The target is a MobA-like NTP transferase domain-containing protein from Gammaproteobacteria.

Target sequence: MSAPRTDAALAGIVLAGGQSRRMGRDKAMLPWKEGSLLTHMRALLGEAGAHRVVVSGAYPDFDGVVDVIPGQGPLGGLYSVVQTLPDSTAWVVPVDMPRLDVALLHRLRDAPAAACAIFAGQPLPMRLRIDARTRATLAKLLADADGPRSLRVLQQTLGTVELPALEDAAGRLSNCNTPEQFKELVA

Starting minibinder sequence: DREFRRLTREIRRILRRARREGLTPEIRREYDRAMRRFIIYLVANLGYLRAALPLFRAIDRFERRFQIRESPWHNFKENYLLPLLRRAEAAQ

Structure prediction before any mutation:
Amino acid sequence: MSAPRTDAALAGIVLAGGQSRRMGRDKAMLPWKEGSLLTHMRALLGEAGAHRVVVSGAYPDFDGVVDVIPGQGPLGGLYSVVQTLPDSTAWVVPVDMPRLDVALLHRLRDAPAAACAIFAGQPLPMRLRIDARTRATLAKLLADADGPRSLRVLQQTLGTVELPALEDAAGRLSNCNTPEQFKELVA
Amino acid sequence: DREFRRLTREIRRILRRARREGLTPEIRREYDRAMRRFIIYLVANLGYLRAALPLFRAIDRFERRFQIRESPWHNFKENYLLPLLRRAEAAQ
């Protein structure tokens, strides 16, 4: 039997570690509405239909996954999280994209079959197939101490479908990288 | 396994060199890089954890001797390896 699997539940991954601490305060724990950026992004993935949400980073209250190799940016966090998941498909979101919504996540879910799906020009959010090939690709990238560390290299290697950039999506894909940008988003 | 033996020999060579020459910045970088490759290998090949125990002890002695307080090994041991081993023991 080879029925379509259009409704398969995805896992969710929040990439919360890395540069967030450079704001003088942990970015993942910055206030957003009634909670933090981290709790907001976890709730968003749940609302989108994720059957399990995993946090990348040292966040014991959320059973966060500590990086196997520290200091490797989002790629290192992703590597560490995928070791804890079975073969599956996942949304991968940054912690600093509080205006991302369920509609955009569903567009990624429903994108044509590929190892990765992203919006053009935006390495995150992504839909990622987690399997032996993805794990091996991440391991290979991390084993080379001098090699590239961008999510784009991962995406190019695995093969990626890109959904068109949407004029009305620009605000929903905004992120906060500095304290000044965070203040602008909450104001 | 040929790769396991290669990786472990590389680490032991670096430990011996550090004992002779001291832990120079060059030797520390070589150590960190070799440990990175070894850790990534172990995560993909958990069946070799028991065979690696003697080397783990040598690495622990090495890091104590040279007062290495933060390293790929320390992070891996405390946050990944020890919890994994405790879960494996509890399942027996």
């Amino acid at each position: 039997m080879s029925a379509p699997r259009t409704d398969a539940a995805l896992a969710g991954i929040v990439l919360a570690g890395g540069q967030s601490r450079r704001m003088g305060r942990d970015k993942a724990m910055l206030p957003w509405k009634e909670g933090s950026l981290l709790t907001h992004m976890r709730a968003l993935l749940g609302e989108a239909g994720a059957h399990r949400v995993v946090v990348s980073g040292a966040y014991p209250d959320f059973d966060g996954v500590v990086d196997v190799i520290p200091g490797q940016g989002p790629l290192g966090g992703l590597y560490s999280v995928v070791q804890t998941l079975p073969d599956s498909t996942a949304w991968v979101v940054p912690v600093d994209m509080p205006r991302l919504d369920v509609a955009l996540l569903h567009r990624l879910r429903d994108a044509p079959a590929a190892a990765c799906a992203i919006f053009a020009g935006q390495p995150l959010p992504m839909r990622l197939r987690i399997d032996a090939r993805t794990r091996a690709t991440l391991a290979k990238l991390l084993a080379d101490a001098d090699g590239p560390r961008s999510l784009r290299v991962l995406q190019q290697t695995l093969g990626t479908v890109e959904l068109p950039a949407l004029e009305d999506a620009a605000g929903r894909l905004s992120n906060c990288n500095t304290p000044e940008q965070f203040k602008e988003l909450v104001a | 396994d040929r790769e396991f033996r290669r990786l472990t020999r590389e680490i032991r060579r670096i430990l011996r060199r550090a004992r002779r020459e001291g832990l120079t910045p060059e030797i520390r970088r070589e150590y960190d890089r070799a440990m990175r490759r070894f850790i990534i290998y172990l995560v993909a090949n958990l069946g070799y954890l028991r065979a690696a125990l003697p080397l783990f002890r040598a690495i622990d002695r090495f890091e104590r001797r040279f007062q290495i307080r933060e390293s790929p090994w320390h992070n891996f041991k405390e946050n990944y390896l020890l919890p994994l081993l405790r879960r494996a023991e509890a399942a027996q």

All structures and binding effects described here are predicted by computation, and none has been measured in a laboratory.

The first variant, R33E, is expected to hurt binding. In helix 2 of the binder, R33 rests against target A145 and forms a salt bridge with target D146. Glutamate still reaches A145, but the salt bridge disappears, and the binder's R36 loses touch with target A143. Placing a negative charge near an aspartate probably turns an attraction into a repulsion. The starting design remains the baseline.

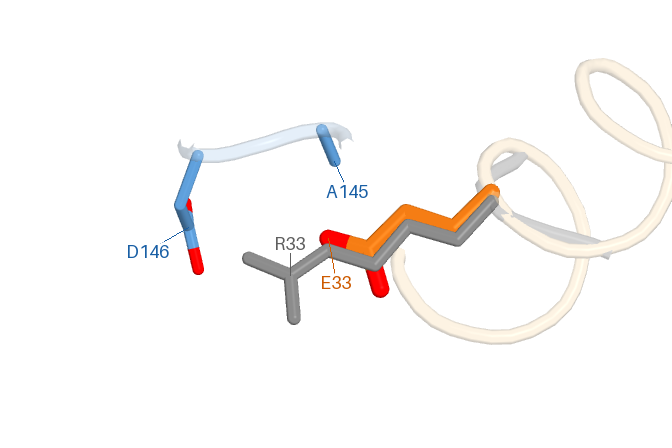
R33E beside target A145 and D146, with the old side chain in gray, the new one in orange and the target's residues in blue. Here and below, any dashes link polar atoms that lie close in one sampled model; the text follows the consensus of the predictions, so the two can differ.

N75H/N79H, in helix 4, is expected to help and becomes the baseline. The binder's N75 hydrogen-bonds to the backbone of target D67 and V68, while H75 keeps only the bond to D67. Both lie against target P70. H79 takes over the contact of N79 with target V66, and the binder's Y80 gains a hydrogen bond to the V66 backbone. Histidine rings may cover this target loop better than small amides do, though neither edit can be credited separately.

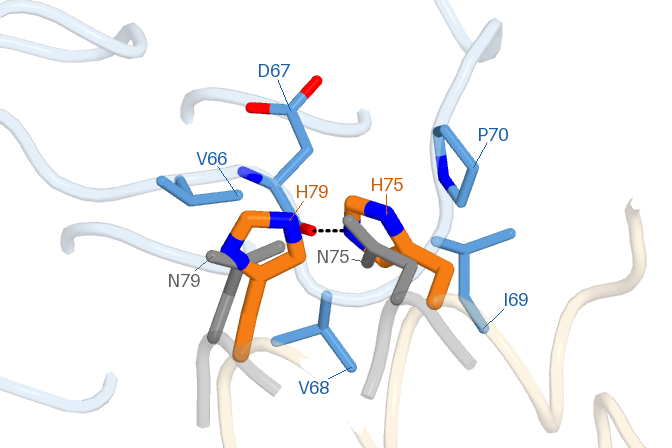
N75H/N79H with the target stretch from V66 to P70.

R33Y/I40F is expected to hurt considerably. Tyrosine at binder position 33 gives up A145 and the D146 salt bridge, and only grazes target A143. Farther along helix 2, I40 sits in a hydrophobic patch made of target I69, A139, L142 and A143. Phenylalanine trades A139 for target Y79, and the binder's Y80 loses its backbone hydrogen bond. The missing charge, the bulkier ring or both could be responsible.

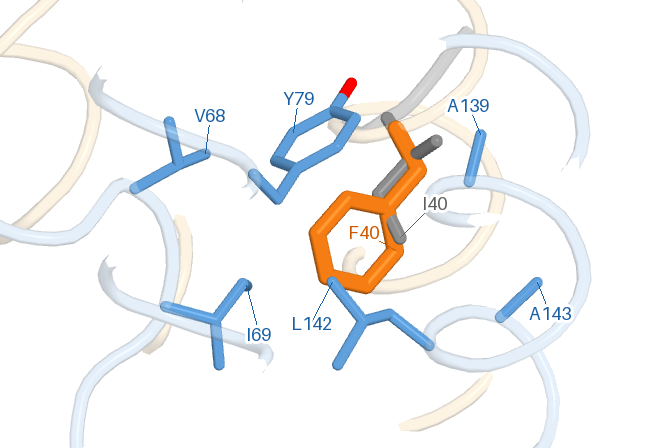
I40F among target V68, I69, Y79, A139, L142 and A143.

With Q67G, predicted binding is essentially unchanged. This residue lies in a binder loop and makes no lasting contact with the target as either glutamine or glycine, so removing the side chain appears to cost the interface nothing. The baseline keeps Q67.

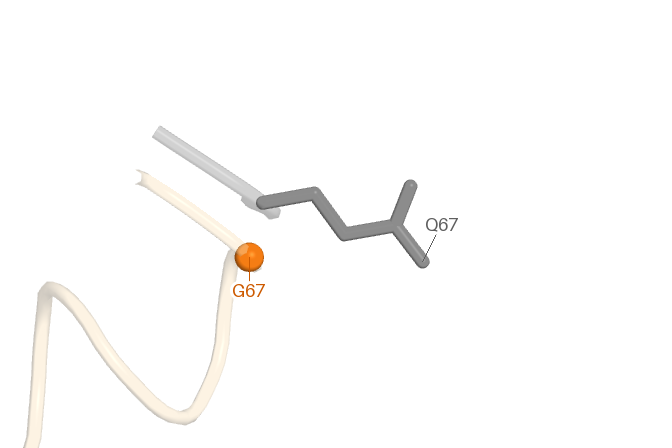
Q67G, with no target residue near enough to be drawn.

A large loss of affinity is expected from R37H/Y80D. In the baseline, the binder's R37 touches target A143, while its Y80 lies on target V68 and hydrogen-bonds to the V66 backbone. The variant cannot be placed reliably on the target, so its new contacts are unknown. Replacing an aromatic ring with a short, charged side chain beside a valine is a plausible cause, but R37H may contribute too.

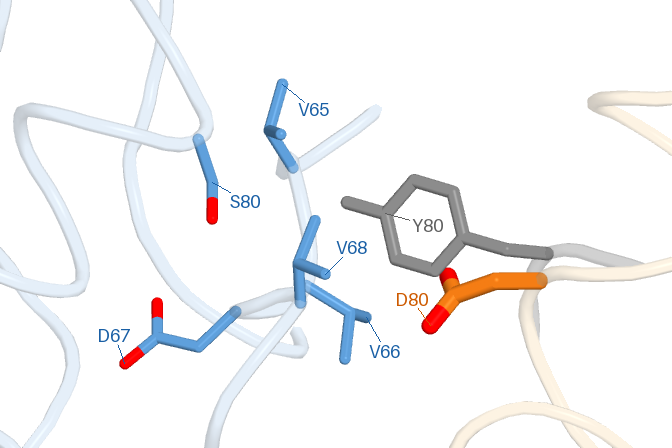
Y80D near target V65, V66, D67, V68 and S80.

R36F is expected to hurt badly on its own. The binder's R36, in helix 2, packs against target I69, A143 and A145 and hydrogen-bonds to target Q72 and the backbone of L142. Phenylalanine retains only the I69 contact, and the binder's I40 loses A143. Arginine combines a long nonpolar stem with a tip that donates hydrogen bonds, and that combination seems to outweigh any repulsion from the nearby target R149.

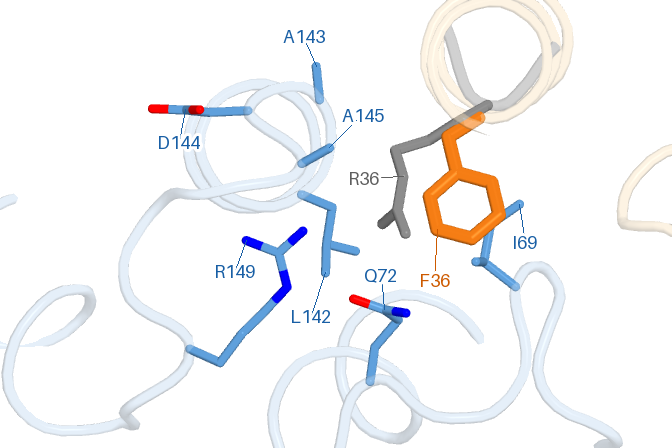
R36F with target I69, Q72, the stretch from L142 to A145, and R149.

For R36Y, the prediction is also much weaker binding. Tyrosine touches only target I69, and its hydroxyl restores neither of the hydrogen bonds made by arginine. A new hydrogen bond from the backbone of binder I40 to target Y79 does not make up the difference. A rigid ring apparently cannot bring a donor to the places that the flexible arginine reaches, and R36 stays.

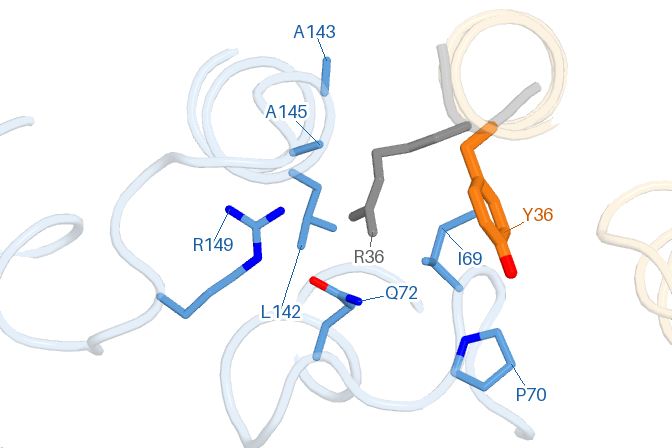
R36Y with target I69, P70, Q72, L142, A143, A145 and R149.

H79W is expected to make little difference. Histidine and tryptophan at this helix 4 position both rest on target V66, and the larger ring finds no additional partner. The site seems to have room for bulk without rewarding it, so the baseline retains H79.

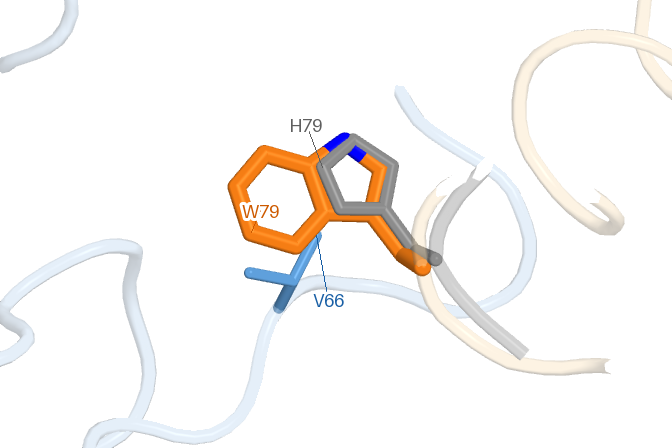
H79W beside target V66.

The variant I40T/Y80W is expected to hurt substantially. Of the hydrophobic patch, binder T40 touches only target A139, although its backbone hydrogen-bonds to target Y79. W80 preserves the contacts of tyrosine and adds target V65 and S80. The binder's V43 also reaches target Y79, and its R87 bonds to the backbone of target Q83. Meanwhile, binder R36 loses its hydrogen bonds to Q72 and L142, and R33 leaves A145. The gains around helix 4 apparently cannot pay for the loosened grip of helix 2, whichever edit causes it.

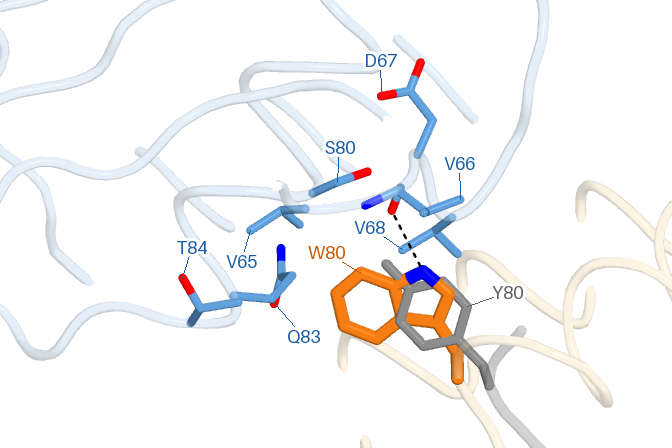
Y80W with the target stretch from V65 to V68, along with S80, Q83 and T84.

I40Y/Y80L likewise brings a steep drop in predicted affinity. Binder Y40 loses target A139 but keeps I69, L142 and A143, and it adds V68 and Y79, with a backbone hydrogen bond to the latter. L80 still touches target V68 but no longer bonds to the V66 backbone. A wider reach at position 40 need not mean a better fit: the ring may be too large for the patch, or leucine may be a poor substitute for the ring at 80.

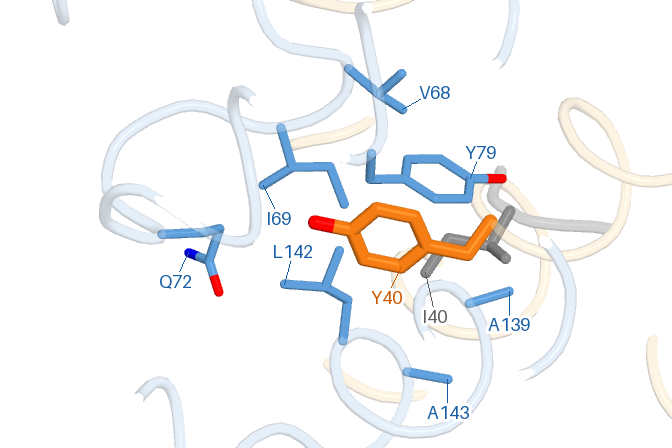
I40Y among target V68, I69, Q72, Y79, A139, L142 and A143.

R33M/V43N is expected to hurt a great deal. Methionine at binder position 33 only brushes target A145 and D146, and it has no charge for a salt bridge. At position 43, also in helix 2, valine's contact with target Q83 gives way to an asparagine that touches target V68 and hydrogen-bonds to target Y79. The binder's F76 also meets V68. The loss could reflect the missing salt bridge, the cost of burying a polar amide, or both.

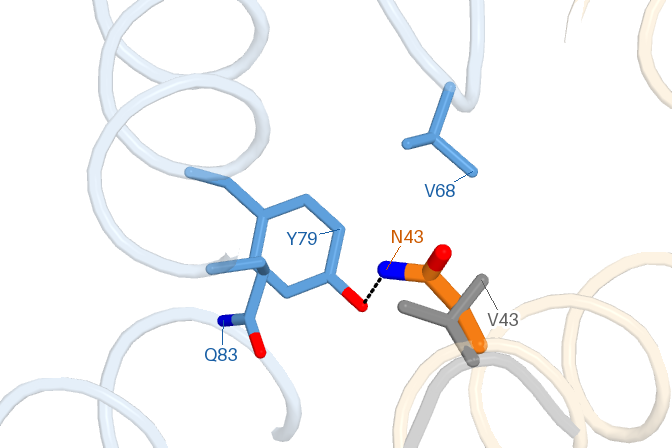
V43N with target V68, Y79 and Q83.

R37F/I40L is also expected to bind far more weakly. Binder F37 touches target A143, just as arginine does. L40 keeps target I69, L142 and A143 but exchanges A139 for Y79, and the binder's R33 slips off A145. Leucine is the same size as isoleucine but branches farther from the backbone, which may alter how the helix sits. These modest contact changes do not fully explain so large a loss, and the share of R37F is unknown.

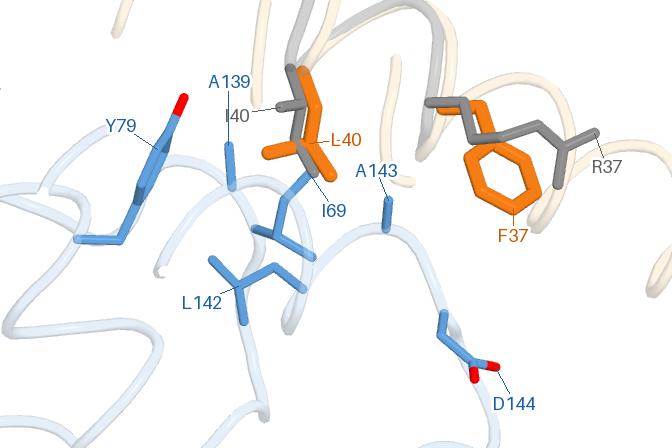
R37F/I40L with target I69, Y79, A139, L142, A143 and D144.

P72L/R87K is expected to help, and both edits enter the baseline. The binder's P72, early in helix 4, has no stable contact with the target, whereas leucine reaches target P70. Position 87, late in the same helix, makes no lasting contact as either arginine or lysine. The added nonpolar packing is the most visible explanation, although the pairing leaves open what each edit contributes.

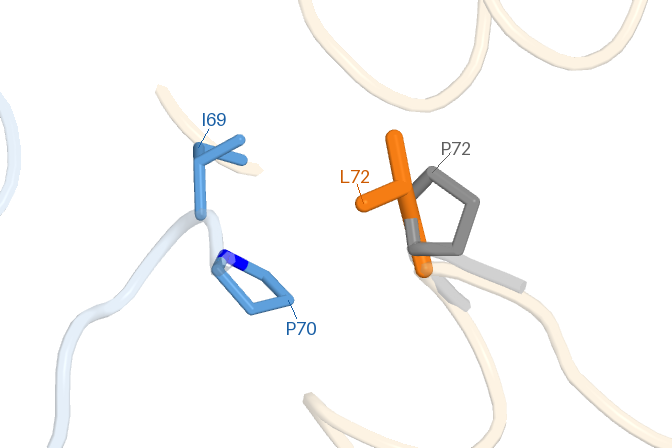
P72L beside target I69 and P70.

V43M is expected to help further and is carried forward. In the current baseline, binder V43 touches target V68 and Q83, and methionine has the same partners, so the contacts alone do not explain the gain. Its longer, flexible, nonpolar side chain may fill the space between them more completely.

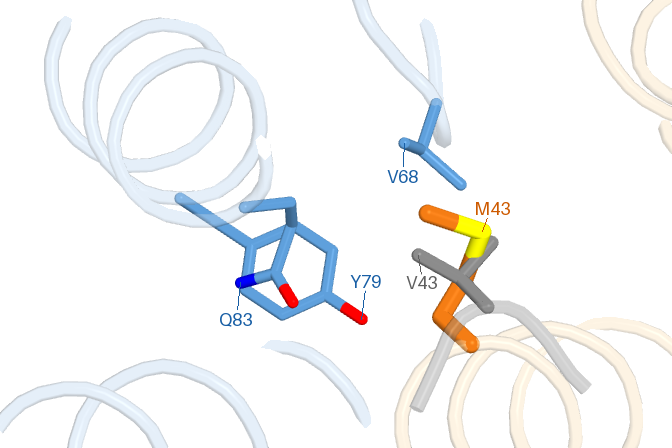
V43M with target V68, Y79 and Q83.

Against this baseline, I40L/M43L is expected to hurt. Binder I40 now touches target Y79 as well as the rest of the hydrophobic patch, and leucine again drops A139. L43 holds on to target V68 but loses Q83. The binder's R36 picks up target I69, while its I39 loses I69 and its L72 loses target P70. Both edits preserve hydrophobic character, which suggests that shape and reach matter in this region.

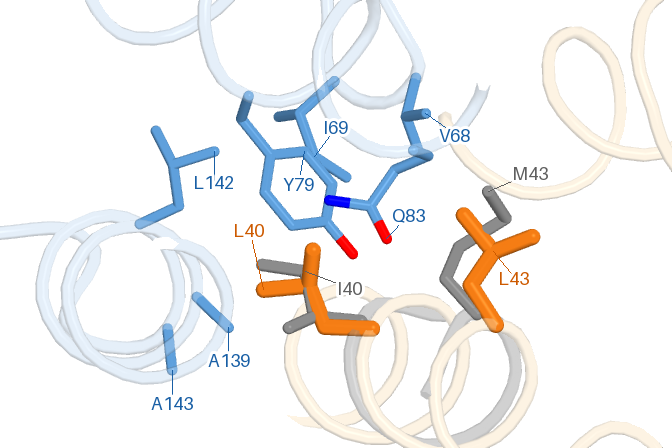
I40L/M43L among target V68, I69, Y79, Q83, A139, L142 and A143.

I40V/E70N is expected to hurt severely. Binder V40 keeps every partner of isoleucine and adds a backbone hydrogen bond to target Y79, which the binder's M43 now also touches. Position 70, in a binder loop, has no persistent target contact before or after. Elsewhere, binder R33, I39 and L72 lose target A145, I69 and P70, respectively. The smaller valine may let the binder shift at the expense of these outer contacts, though an indirect effect of E70N cannot be excluded.

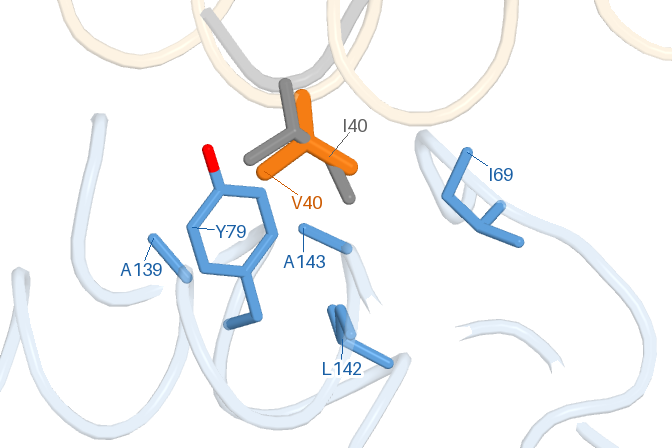
I40V among target I69, Y79, A139, L142 and A143.

R36K/I40E is expected to be very damaging, and no dependable binding arrangement emerges for it. Lysine keeps the positive charge at binder position 36 but lacks the broad tip with which arginine bonds to target Q72 and the L142 backbone. Glutamate at 40 would bring a charge into the hydrophobic patch. Either change could plausibly disrupt the interface.

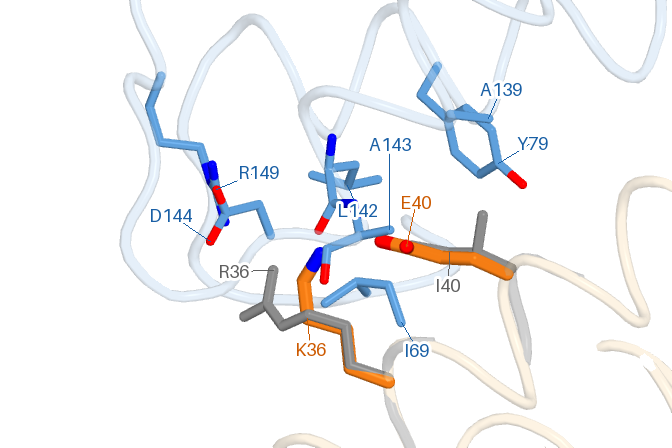
R36K/I40E laid onto the earlier design's pose, with target I69, Y79, A139, L142, A143, D144 and R149.

Y80F is expected to neither help nor hurt appreciably. Without the hydroxyl, binder position 80 loses its hydrogen bond to the backbone of target V66, but the ring still lies against V66 and V68 and also touches target D67. The binder's L72 loses target P70. The ring's packing therefore seems more important than the hydrogen bond. The baseline keeps Y80.

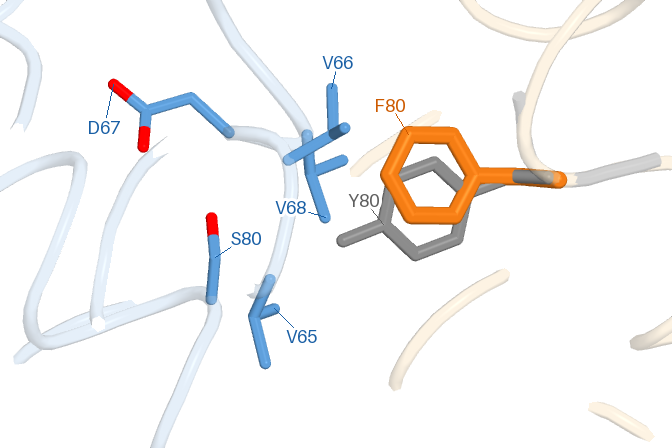
Y80F with target V65, V66, D67, V68 and S80.

The best design overall carries V43M/P72L/N75H/N79H/R87K. It is expected to bind far better than the starting design, and its interface is predicted with confidence.

Final sequence: DREFRRLTREIRRILRRARREGLTPEIRREYDRAMRRFIIYLMANLGYLRAALPLFRAIDRFERRFQIRESLWHHFKEHYLLPLLRKAEAAQ

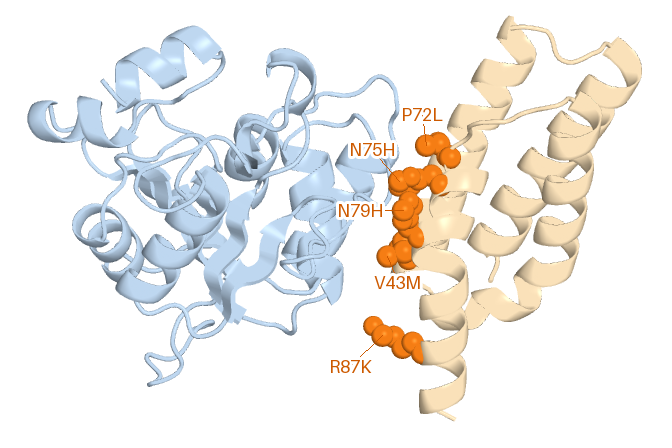
The whole final complex, with the target in pale blue, the binder in pale orange and the side chains that differ from the start as orange spheres.

Against this target, the predictions favor a binder whose helix 2 surrounds a hydrophobic center with well-placed polar contacts. Arginine at binder position 36 supplies hydrogen bonds to target Q72 and the L142 backbone, and arginine at 33 pairs with target D146. Isoleucine at 40 suits the patch of target I69, Y79, A139, L142 and A143. Every variant that replaces it fares worse, although each also carries a second edit. Methionine is preferred to valine at 43, against target V68 and Q83, while binder R37 and I39 add packing on target A143 and I69.

Along helix 4, the predictions favor side chains that cover the target loop from V66 to P70. These are leucine at binder position 72 and histidines at 75 and 79, all introduced through paired edits, and an aromatic ring at 80. Tryptophan serves about as well at 79, as does phenylalanine at 80. The clearest things to avoid are a negative charge at 33 and an aromatic ring at 36. Paired edits also argue against changing the size, branching or polarity at 40, putting aspartate at 80, or gaining contacts elsewhere at the cost of those made by binder R33 and R36.